# An antibody Fv against a PepSY domain-containing protein

The target is a PepSY domain-containing protein from Isosphaeraceae, possibly just one domain of it: MRRIVPLVATLALVIGCGEGREEDETVVPIDQLPPAVLKAAQEKLPGVTFDSAWKEEEDGQVAYEVRGKAKDGKIRDAKVTPDGRVLEVD

The starting binder is an antibody Fv with a heavy chain (HC) and a light chain (LC): VH: QVHLVQSGAEVKKPGASVKVSCKASGYTSDLATIHWVRQAPGQRLEWMGWINLDNGKTRYSQKFQDRVTITRDTSASTAYMELSSLRSEDTAVYYCALRPVVQPGTPPSIWGQGTMVTVSS VL: DIVMTQSPDSLAVSLGERATINCKSSQNLLHKRKKRNYLAWYQQKPGQPPKLLFYWASKRASGVPDRFSGSGSGTDFTLTISSLQAEDVAVYYCHQTFSYPWTFGGGTKVEIK

Structure prediction before any mutation:
Amino acid sequence: MRRIVPLVATLALVIGCGEGREEDETVVPIDQLPPAVLKAAQEKLPGVTFDSAWKEEEDGQVAYEVRGKAKDGKIRDAKVTPDGRVLEVD
Amino acid sequence: QVHLVQSGAEVKKPGASVKVSCKASGYTSDLATIHWVRQAPGQRLEWMGWINLDNGKTRYSQKFQDRVTITRDTSASTAYMELSSLRSEDTAVYYCALRPVVQPGTPPSIWGQGTMVTVSS
Amino acid sequence: DIVMTQSPDSLAVSLGERATINCKSSQNLLHKRKKRNYLAWYQQKPGQPPKLLFYWASKRASGVPDRFSGSGSGTDFTLTISSLQAEDVAVYYCHQTFSYPWTFGGGTKVEIK
Repeated sequence: MRRIVPLVATLALVIGCGEGREEDETVVPIDQLPPAVLKAAQEKLPGVTFDSAWKEEEDGQVAYEVRGKAKDGKIRDAKVTPDGRVLEVD
Repeated sequence: QVHLVQSGAEVKKPGASVKVSCKASGYTSDLATIHWVRQAPGQRLEWMGWINLDNGKTRYSQKFQDRVTITRDTSASTAYMELSSLRSEDTAVYYCALRPVVQPGTPPSIWGQGTMVTVSS
Repeated sequence: DIVMTQSPDSLAVSLGERATINCKSSQNLLHKRKKRNYLAWYQQKPGQPPKLLFYWASKRASGVPDRFSGSGSGTDFTLTISSLQAEDVAVYYCHQTFSYPWTFGGGTKVEIK
């Protein structure tokens, strides 16, 4: 039985001919995160149910922001490099 | 603590090139970029571009893209900005400035002392 | 490009009095998801590099005296010096980091009256 995985096409808005970009982030499904990113976020924020993530680029540096709710309902997030280095926790 | 020390003042003829160095000391390394910003006498600051110290990626202001080259030497903890085809209106103080890239929307926070470049015929 | 417009161009204020500097951007600087304005303030004294005062419009940089405050959101921003000191004589610049090319305001020169 073959399942067709729907292609989620994110329309990237290109502003100008290599001029500044207003959008430095794209939405990433949790199940499409690099494994090292999700693992690092789970280790740093145990007990958080992650439900949203973004791939970000700042001055040529890629990072992922991974966000979810702790058991007490507080919103938590972690910013993680593609290779699993945790840059920030909120 | 990071300190940025720039090379000394330069006097150039029109049509020449200038290469300014920016040595970072006290490097505490996480993700950072070196930005280049110039200021002509009595004028506002003007952003020229940046280099990512970790991966060497660059971005240039479109105004300077045809004439500016930003490079790094990681073994020397030094960034360079080269401006070619100099004109009298390129007379300015050229600054390097370090920006930590962890927190979006932050500006460069550590500045070099500036390098005066005078272009005269 | 995002145009940054400062007013006034120059300002003469007596020692101990309030100085107010305005900055307007041609585009909204508020990042919707991050809830932060990509606006900074710099102080520049003659012969010196710029010194960072504020980022995210109102977040104080390290070592900046309490008499300075930054406020505003979107397209309108203000730097206030509540009680001007002699060492505050400088040119003040706003700066946006929302979109390339990153641009600065024209500056406001603050002087002792």

All structures and binding effects here come from computation, not from measurement. Numbering runs sequentially along each chain and follows no antibody scheme. Binder residues carry an HC or LC label, and unlabelled residues are the target's.

The site is strongly acidic. A short loop of Asp59 and Gly60 joins strands carrying Glu56, Glu58 and Gln61, with Glu65, Lys79 and Leu87 nearby. In the starting model, HC Thr33, HC His35 and LC Tyr100 hydrogen-bond to Asp59, while HC Arg99 forms salt bridges with Glu58 and Asp59. LC Arg33 and LC Lys34 pair with Glu56 and Glu65.

Each round alters the parent sequence, meaning the best design so far, and is compared with it.

## The pocket around Asp59 and the neighboring light chain

Round 1 makes the change HC T33S in CDR-H1, and computed binding goes up. Serine hydrogen-bonds to Asp59 and rests against it just as threonine does, so the contacts do not explain the gain. Losing a methyl group may give the hydroxyl more freedom to meet the carboxylate. HC Ser33 joins the parent sequence.

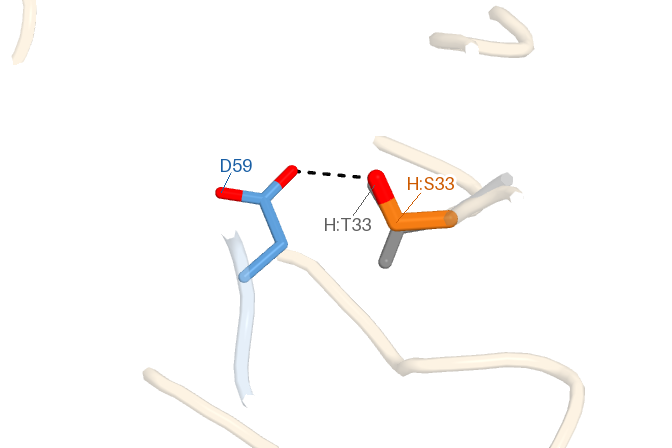
HC T33S beside Asp59, with the old side chain in gray, the new one in orange and the target's residues in blue. In every panel, a dashed line is a polar contact in that particular model; only those that persist from model to model count as bonds in the text.

With HC W50F in CDR-H2, round 2 is predicted to bind better. Tryptophan lies against Asp59 and Gly60, whereas the smaller phenylalanine touches only Asp59. Elsewhere, the backbone of LC Phe98 gains a hydrogen bond to Arg21. A smaller ring plausibly lets the target loop settle more comfortably, and HC Phe50 is carried forward.

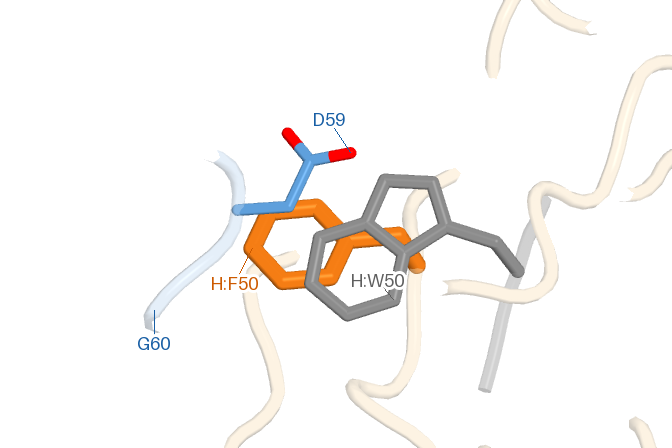
HC W50F with target Asp59 and Gly60.

Round 3 tries LC Y38F in CDR-L1, and predicted affinity holds steady. Either ring leans on Arg21, which suggests that the tyrosine hydroxyl contributes little. The parent sequence keeps LC Tyr38.

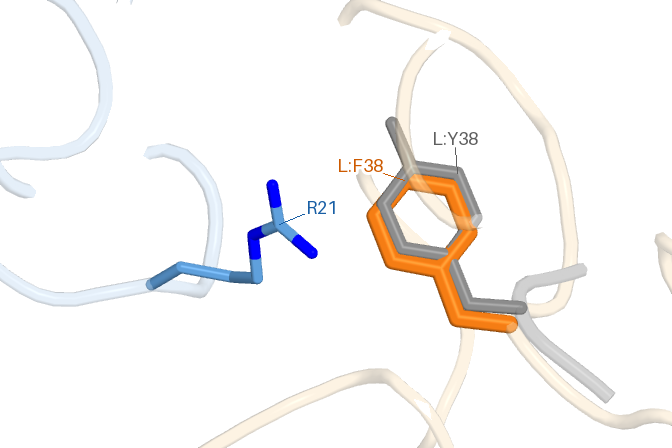
LC Y38F next to target Arg21.

In round 4, HC R99N in CDR-H3 sends computed binding sharply down. Arginine forms salt bridges with Glu58 and Asp59, while the shorter, neutral asparagine offers only a hydrogen bond to Asp59. The binder shifts on the target: HC Val101 leaves Asp59 and Gln61, and HC Val102 loses its backbone hydrogen bond to Lys79. New packing by HC Phe50 and HC Val102 does not compensate. A long, positive side chain probably both offsets these adjacent acids and anchors the loop, and HC Arg99 stays.

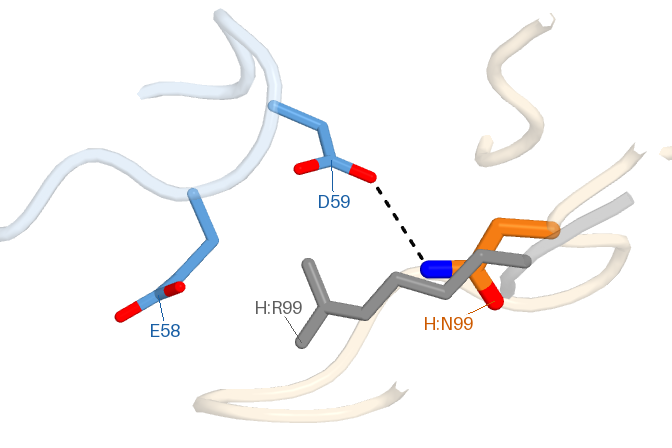
HC R99N with target Glu58 and Asp59.

Round 5 introduces HC F50L, and predicted binding is about the same. Leucine sits against Asp59 as phenylalanine does, and the backbone of HC Gly105 picks up a hydrogen bond to Glu58. The position seems to need a hydrophobic group of moderate size, aromatic or not. HC Phe50 remains in the parent sequence.

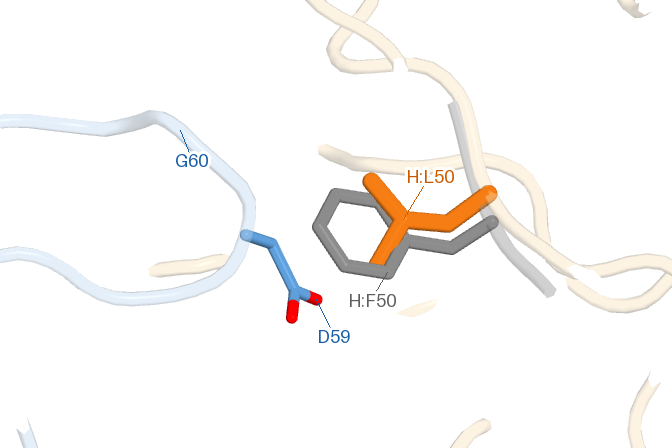
HC F50L near target Asp59 and Gly60.

## CDR-H3 and HC position 50

HC V101I, the CDR-H3 change in round 6, leaves computed binding essentially level. Isoleucine keeps valine's contacts with Asp59 and Gln61 and also reaches Glu58, while packing against Arg21 passes from LC His31 to LC Ser99. Extra hydrocarbon against an acidic residue may simply be worth little. The change is not kept.

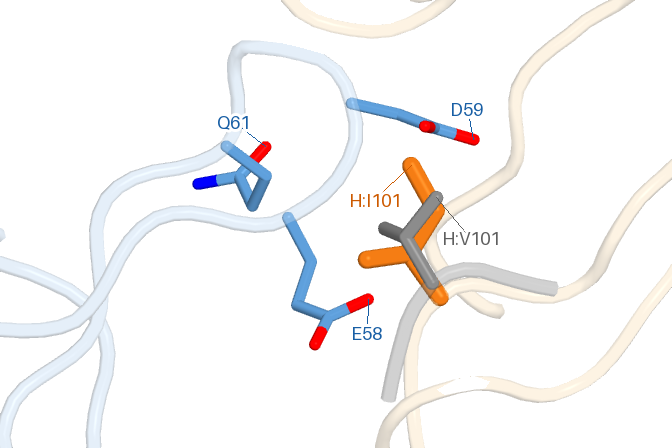
HC V101I with target Glu58, Asp59 and Gln61.

Round 7 combines HC V101L with HC Q103G, and predicted affinity rises. Leucine covers the same residues as valine, Asp59 and Gln61. Glutamine only grazes Glu88, and glycine is similarly marginal, near Glu58 and Glu88.

The binder also repositions, and the HC Gly105 backbone gains a hydrogen bond to Glu58. It gives up the HC Asp30 salt bridge with Arg85, the HC Val102 backbone bond to Lys79 and the LC His31 contact with Arg21. Glycine's flexibility or leucine's shape could let the loop fit better, but neither change is tested alone, so neither can take the credit. Both enter the parent sequence.

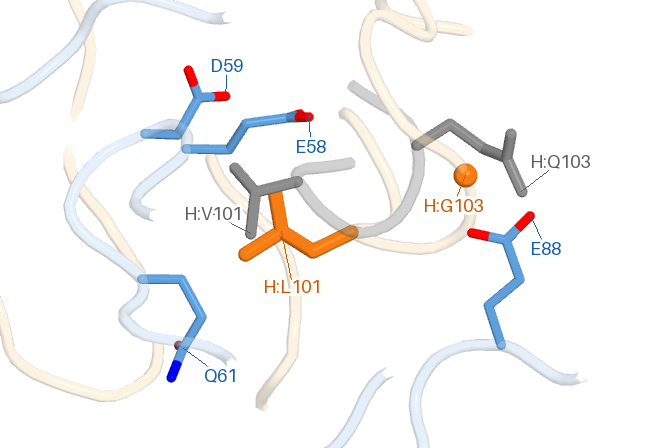
HC V101L and HC Q103G with target Glu58, Asp59, Gln61 and Glu88.

Round 8 pairs HC F50W with HC V102I, and the design is predicted to bind far worse. Tryptophan adds a hydrogen bond to Asp59 and contact with Gly60, while position 102 hardly meets the target as either valine or isoleucine. However, HC Asn52 loses its hydrogen bond to Gln61 and HC Asp54 loses its salt bridge with Arg85. The backbone bond to Glu58 moves from HC Gly105 to HC Gly103. This round alone cannot apportion the loss, and both changes are dropped.

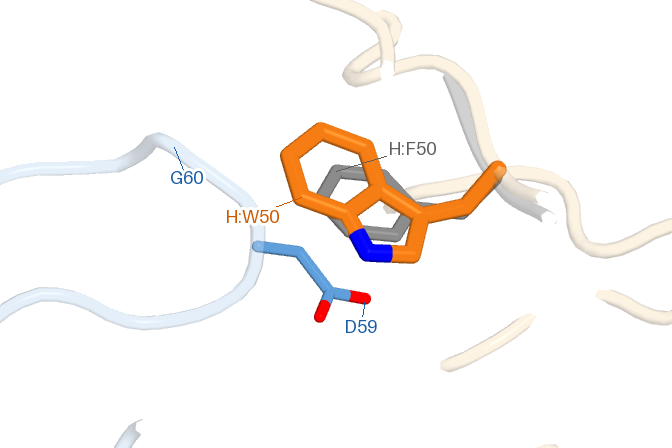
HC F50W with target Asp59 and Gly60.

For HC P104Y in round 9, predicted affinity is little changed. Proline only brushes Glu58, Lys79 and Glu88, whereas tyrosine hydrogen-bonds to Glu56 and lies against Glu56, Glu58 and Lys79. LC Lys34 also no longer sits close to the like charge of Lys79. These apparent gains bring no net benefit, perhaps because covering charged groups displaces their water, or because proline's rigidity is lost. HC Pro104 stays.

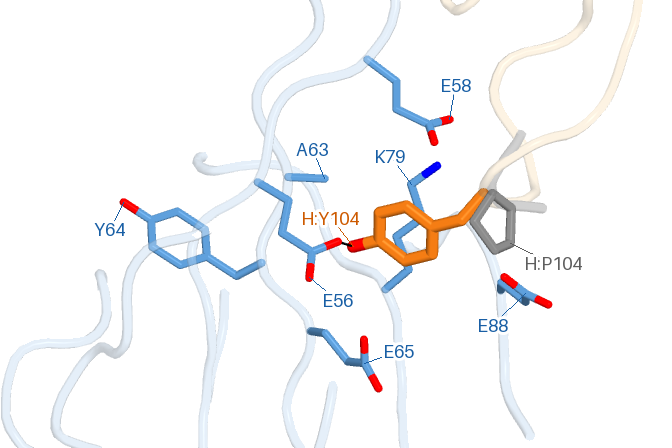
HC P104Y with target residues including Glu56, Glu58 and Lys79.

Round 10 makes HC F50W by itself, and predicted binding is much weaker. Tryptophan again bonds to Asp59 and touches Gly60, and again the HC Asn52 bond to Gln61 and the HC Asp54 bridge to Arg85 disappear. LC Tyr100 also loses its hydrogen bond to the Asp59 backbone. Together with rounds 2 and 5, this suggests that the large indole makes its own contacts at its neighbors' expense. The parent sequence retains HC Phe50.

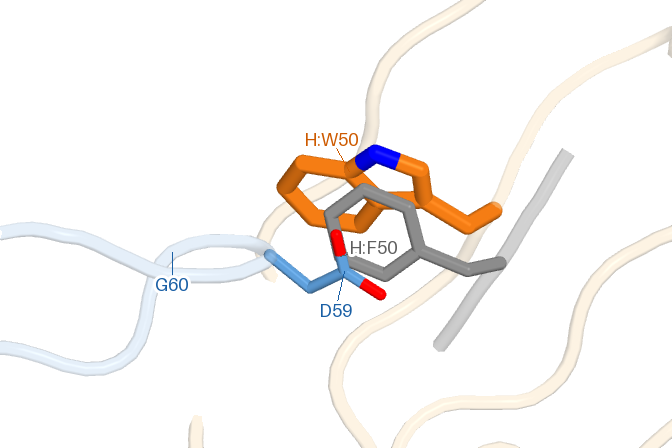
HC F50W as a single change, with target Asp59 and Gly60.

When round 11 makes HC V102I alone, computed binding barely moves. Valine skims Leu87, isoleucine skims Leu87 and Glu88, and LC Tyr38 regains contact with Arg21. The extra carbon seems to find little to rest against, which points to tryptophan as the main cause of the loss in round 8. HC Val102 is kept.

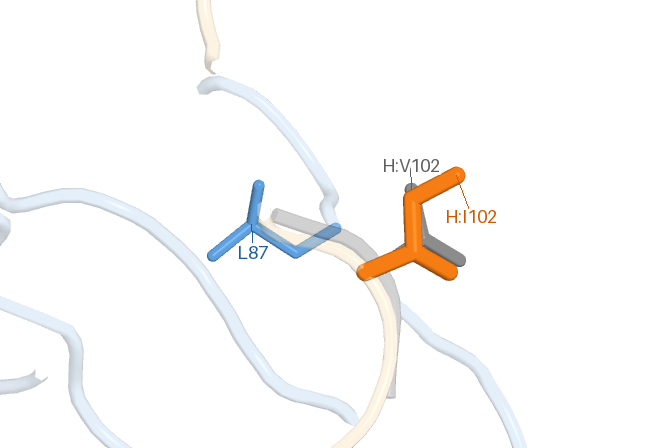
HC V102I near target Leu87.

## CDR-H2 and the rim of the interface

Round 12 brings HC K57N to CDR-H2, and the design is predicted to bind about equally well. Lysine lies against Gly60, while asparagine hydrogen-bonds to its backbone, and the HC Gly103 backbone gains a bond to Glu88. This lysine has no salt bridge to lose, which may be why its charge is dispensable where that of HC Arg99 seems essential. The parent sequence is unchanged.

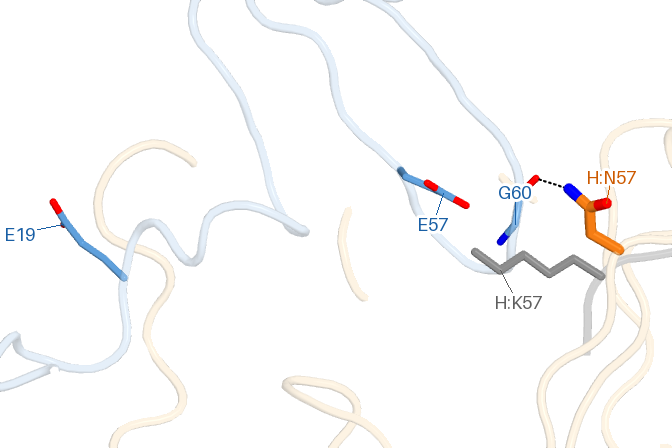
HC K57N with target Glu19, Glu57 and Gly60.

In round 13, HC N52R and HC P104E go in together, and predicted affinity falls steeply. In the parent sequence, HC Asn52 hydrogen-bonds to Gln61 and the Asp59 backbone, and HC Pro104 is peripheral. The variant cannot be placed reliably on the target, so its contacts are unknown. Arginine may be too long for the asparagine's niche, or glutamate may be repelled by Glu58 and Glu88. The effects cannot be separated, and neither change is kept.

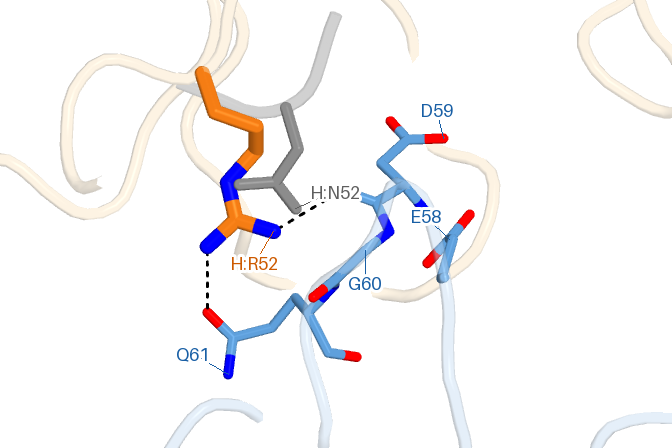
HC N52R with target Glu58, Asp59, Gly60 and Gln61.

Round 14 couples HC G103R with LC Y38L, and computed binding goes down. Arginine finds no acidic partner and only grazes Leu87, while LC position 38 makes no lasting contact before or after. HC Pro104 now rests on Lys79 and Glu88, but HC Leu101 comes away from Asp59. Replacing glycine may reshape CDR-H3, though the light-chain change could also contribute. Both are discarded.

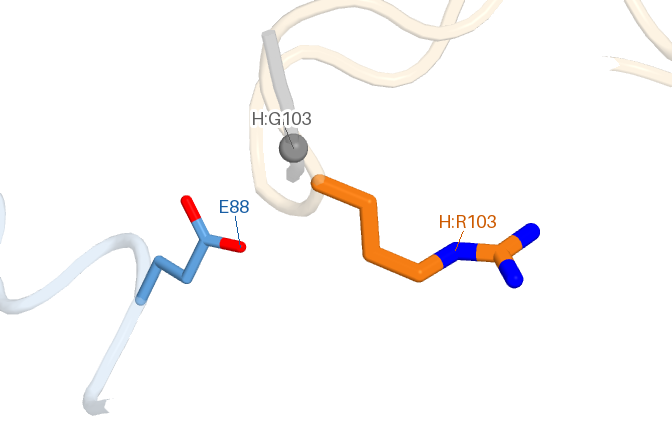
HC G103R near target Glu88.

Round 15 reverses a charge in CDR-L1 with LC R36E, and predicted binding is neither clearly stronger nor weaker. Arginine has only a glancing contact with Asp90, and glutamate has no persistent partner. Elsewhere, HC Leu31 reaches Thr81 and the HC Gly103 backbone bonds to Glu88. This position is probably too far out for its charge to matter much, and LC Arg36 stays.

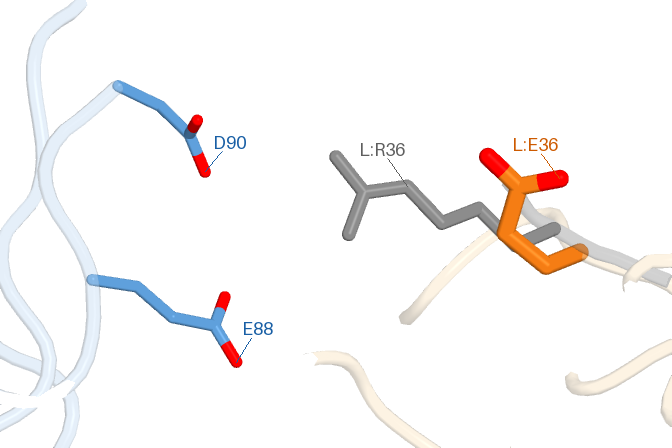
LC R36E near target Glu88 and Asp90.

## The resulting complex

The best design overall comes from round 7 and carries HC T33S, W50F, V101L and Q103G: VH: QVHLVQSGAEVKKPGASVKVSCKASGYTSDLASIHWVRQAPGQRLEWMGFINLDNGKTRYSQKFQDRVTITRDTSASTAYMELSSLRSEDTAVYYCALRPLVGPGTPPSIWGQGTMVTVSS VL: DIVMTQSPDSLAVSLGERATINCKSSQNLLHKRKKRNYLAWYQQKPGQPPKLLFYWASKRASGVPDRFSGSGSGTDFTLTISSLQAEDVAVYYCHQTFSYPWTFGGGTKVEIK

It is predicted to bind far better than the starting design, although confidence in the modelled interface is only moderate.

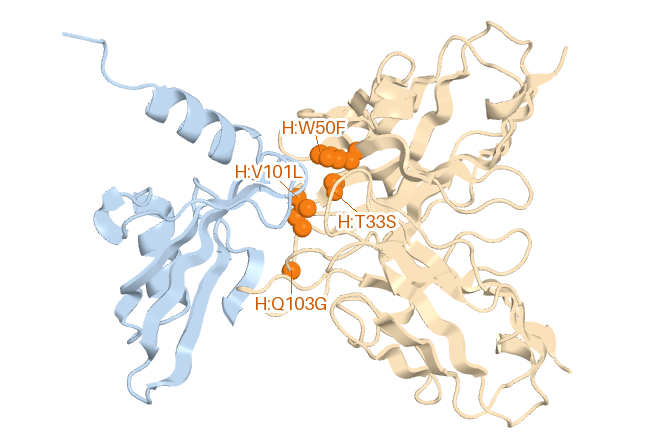
The whole final complex, with the target in pale blue, the binder in pale orange and the side chains that differ from the start as orange spheres.

## What this target wants from a binder

The predictions favor a close-fitting polar pocket around Asp59. That means a small hydroxyl side chain at HC 33 and a long, positive arginine at HC 99, which also engages Glu58. HC 50 suits a medium hydrophobic residue, phenylalanine or leucine. In CDR-H3, leucine at HC 101 and glycine at HC 103 are favored as a pair.

HC His35, HC Asn52 and LC Tyr100 supply further hydrogen bonds to Asp59, while LC Arg33 and LC Lys34 meet Glu56 and Glu65. Their importance is inferred from the modelled contacts, since none is changed on its own.

The predictions argue against tryptophan at HC 50 and against shortening and neutralizing HC Arg99. They also disfavor the combinations HC N52R with HC P104E and HC G103R with LC Y38L. The single changes tried at HC 57, 102 and 104 and at LC 36 and 38 make little difference. Even on this acidic surface, positive charge appears most useful where it reaches a specific carboxylate, and an added contact is worth little if it disturbs the network around Asp59.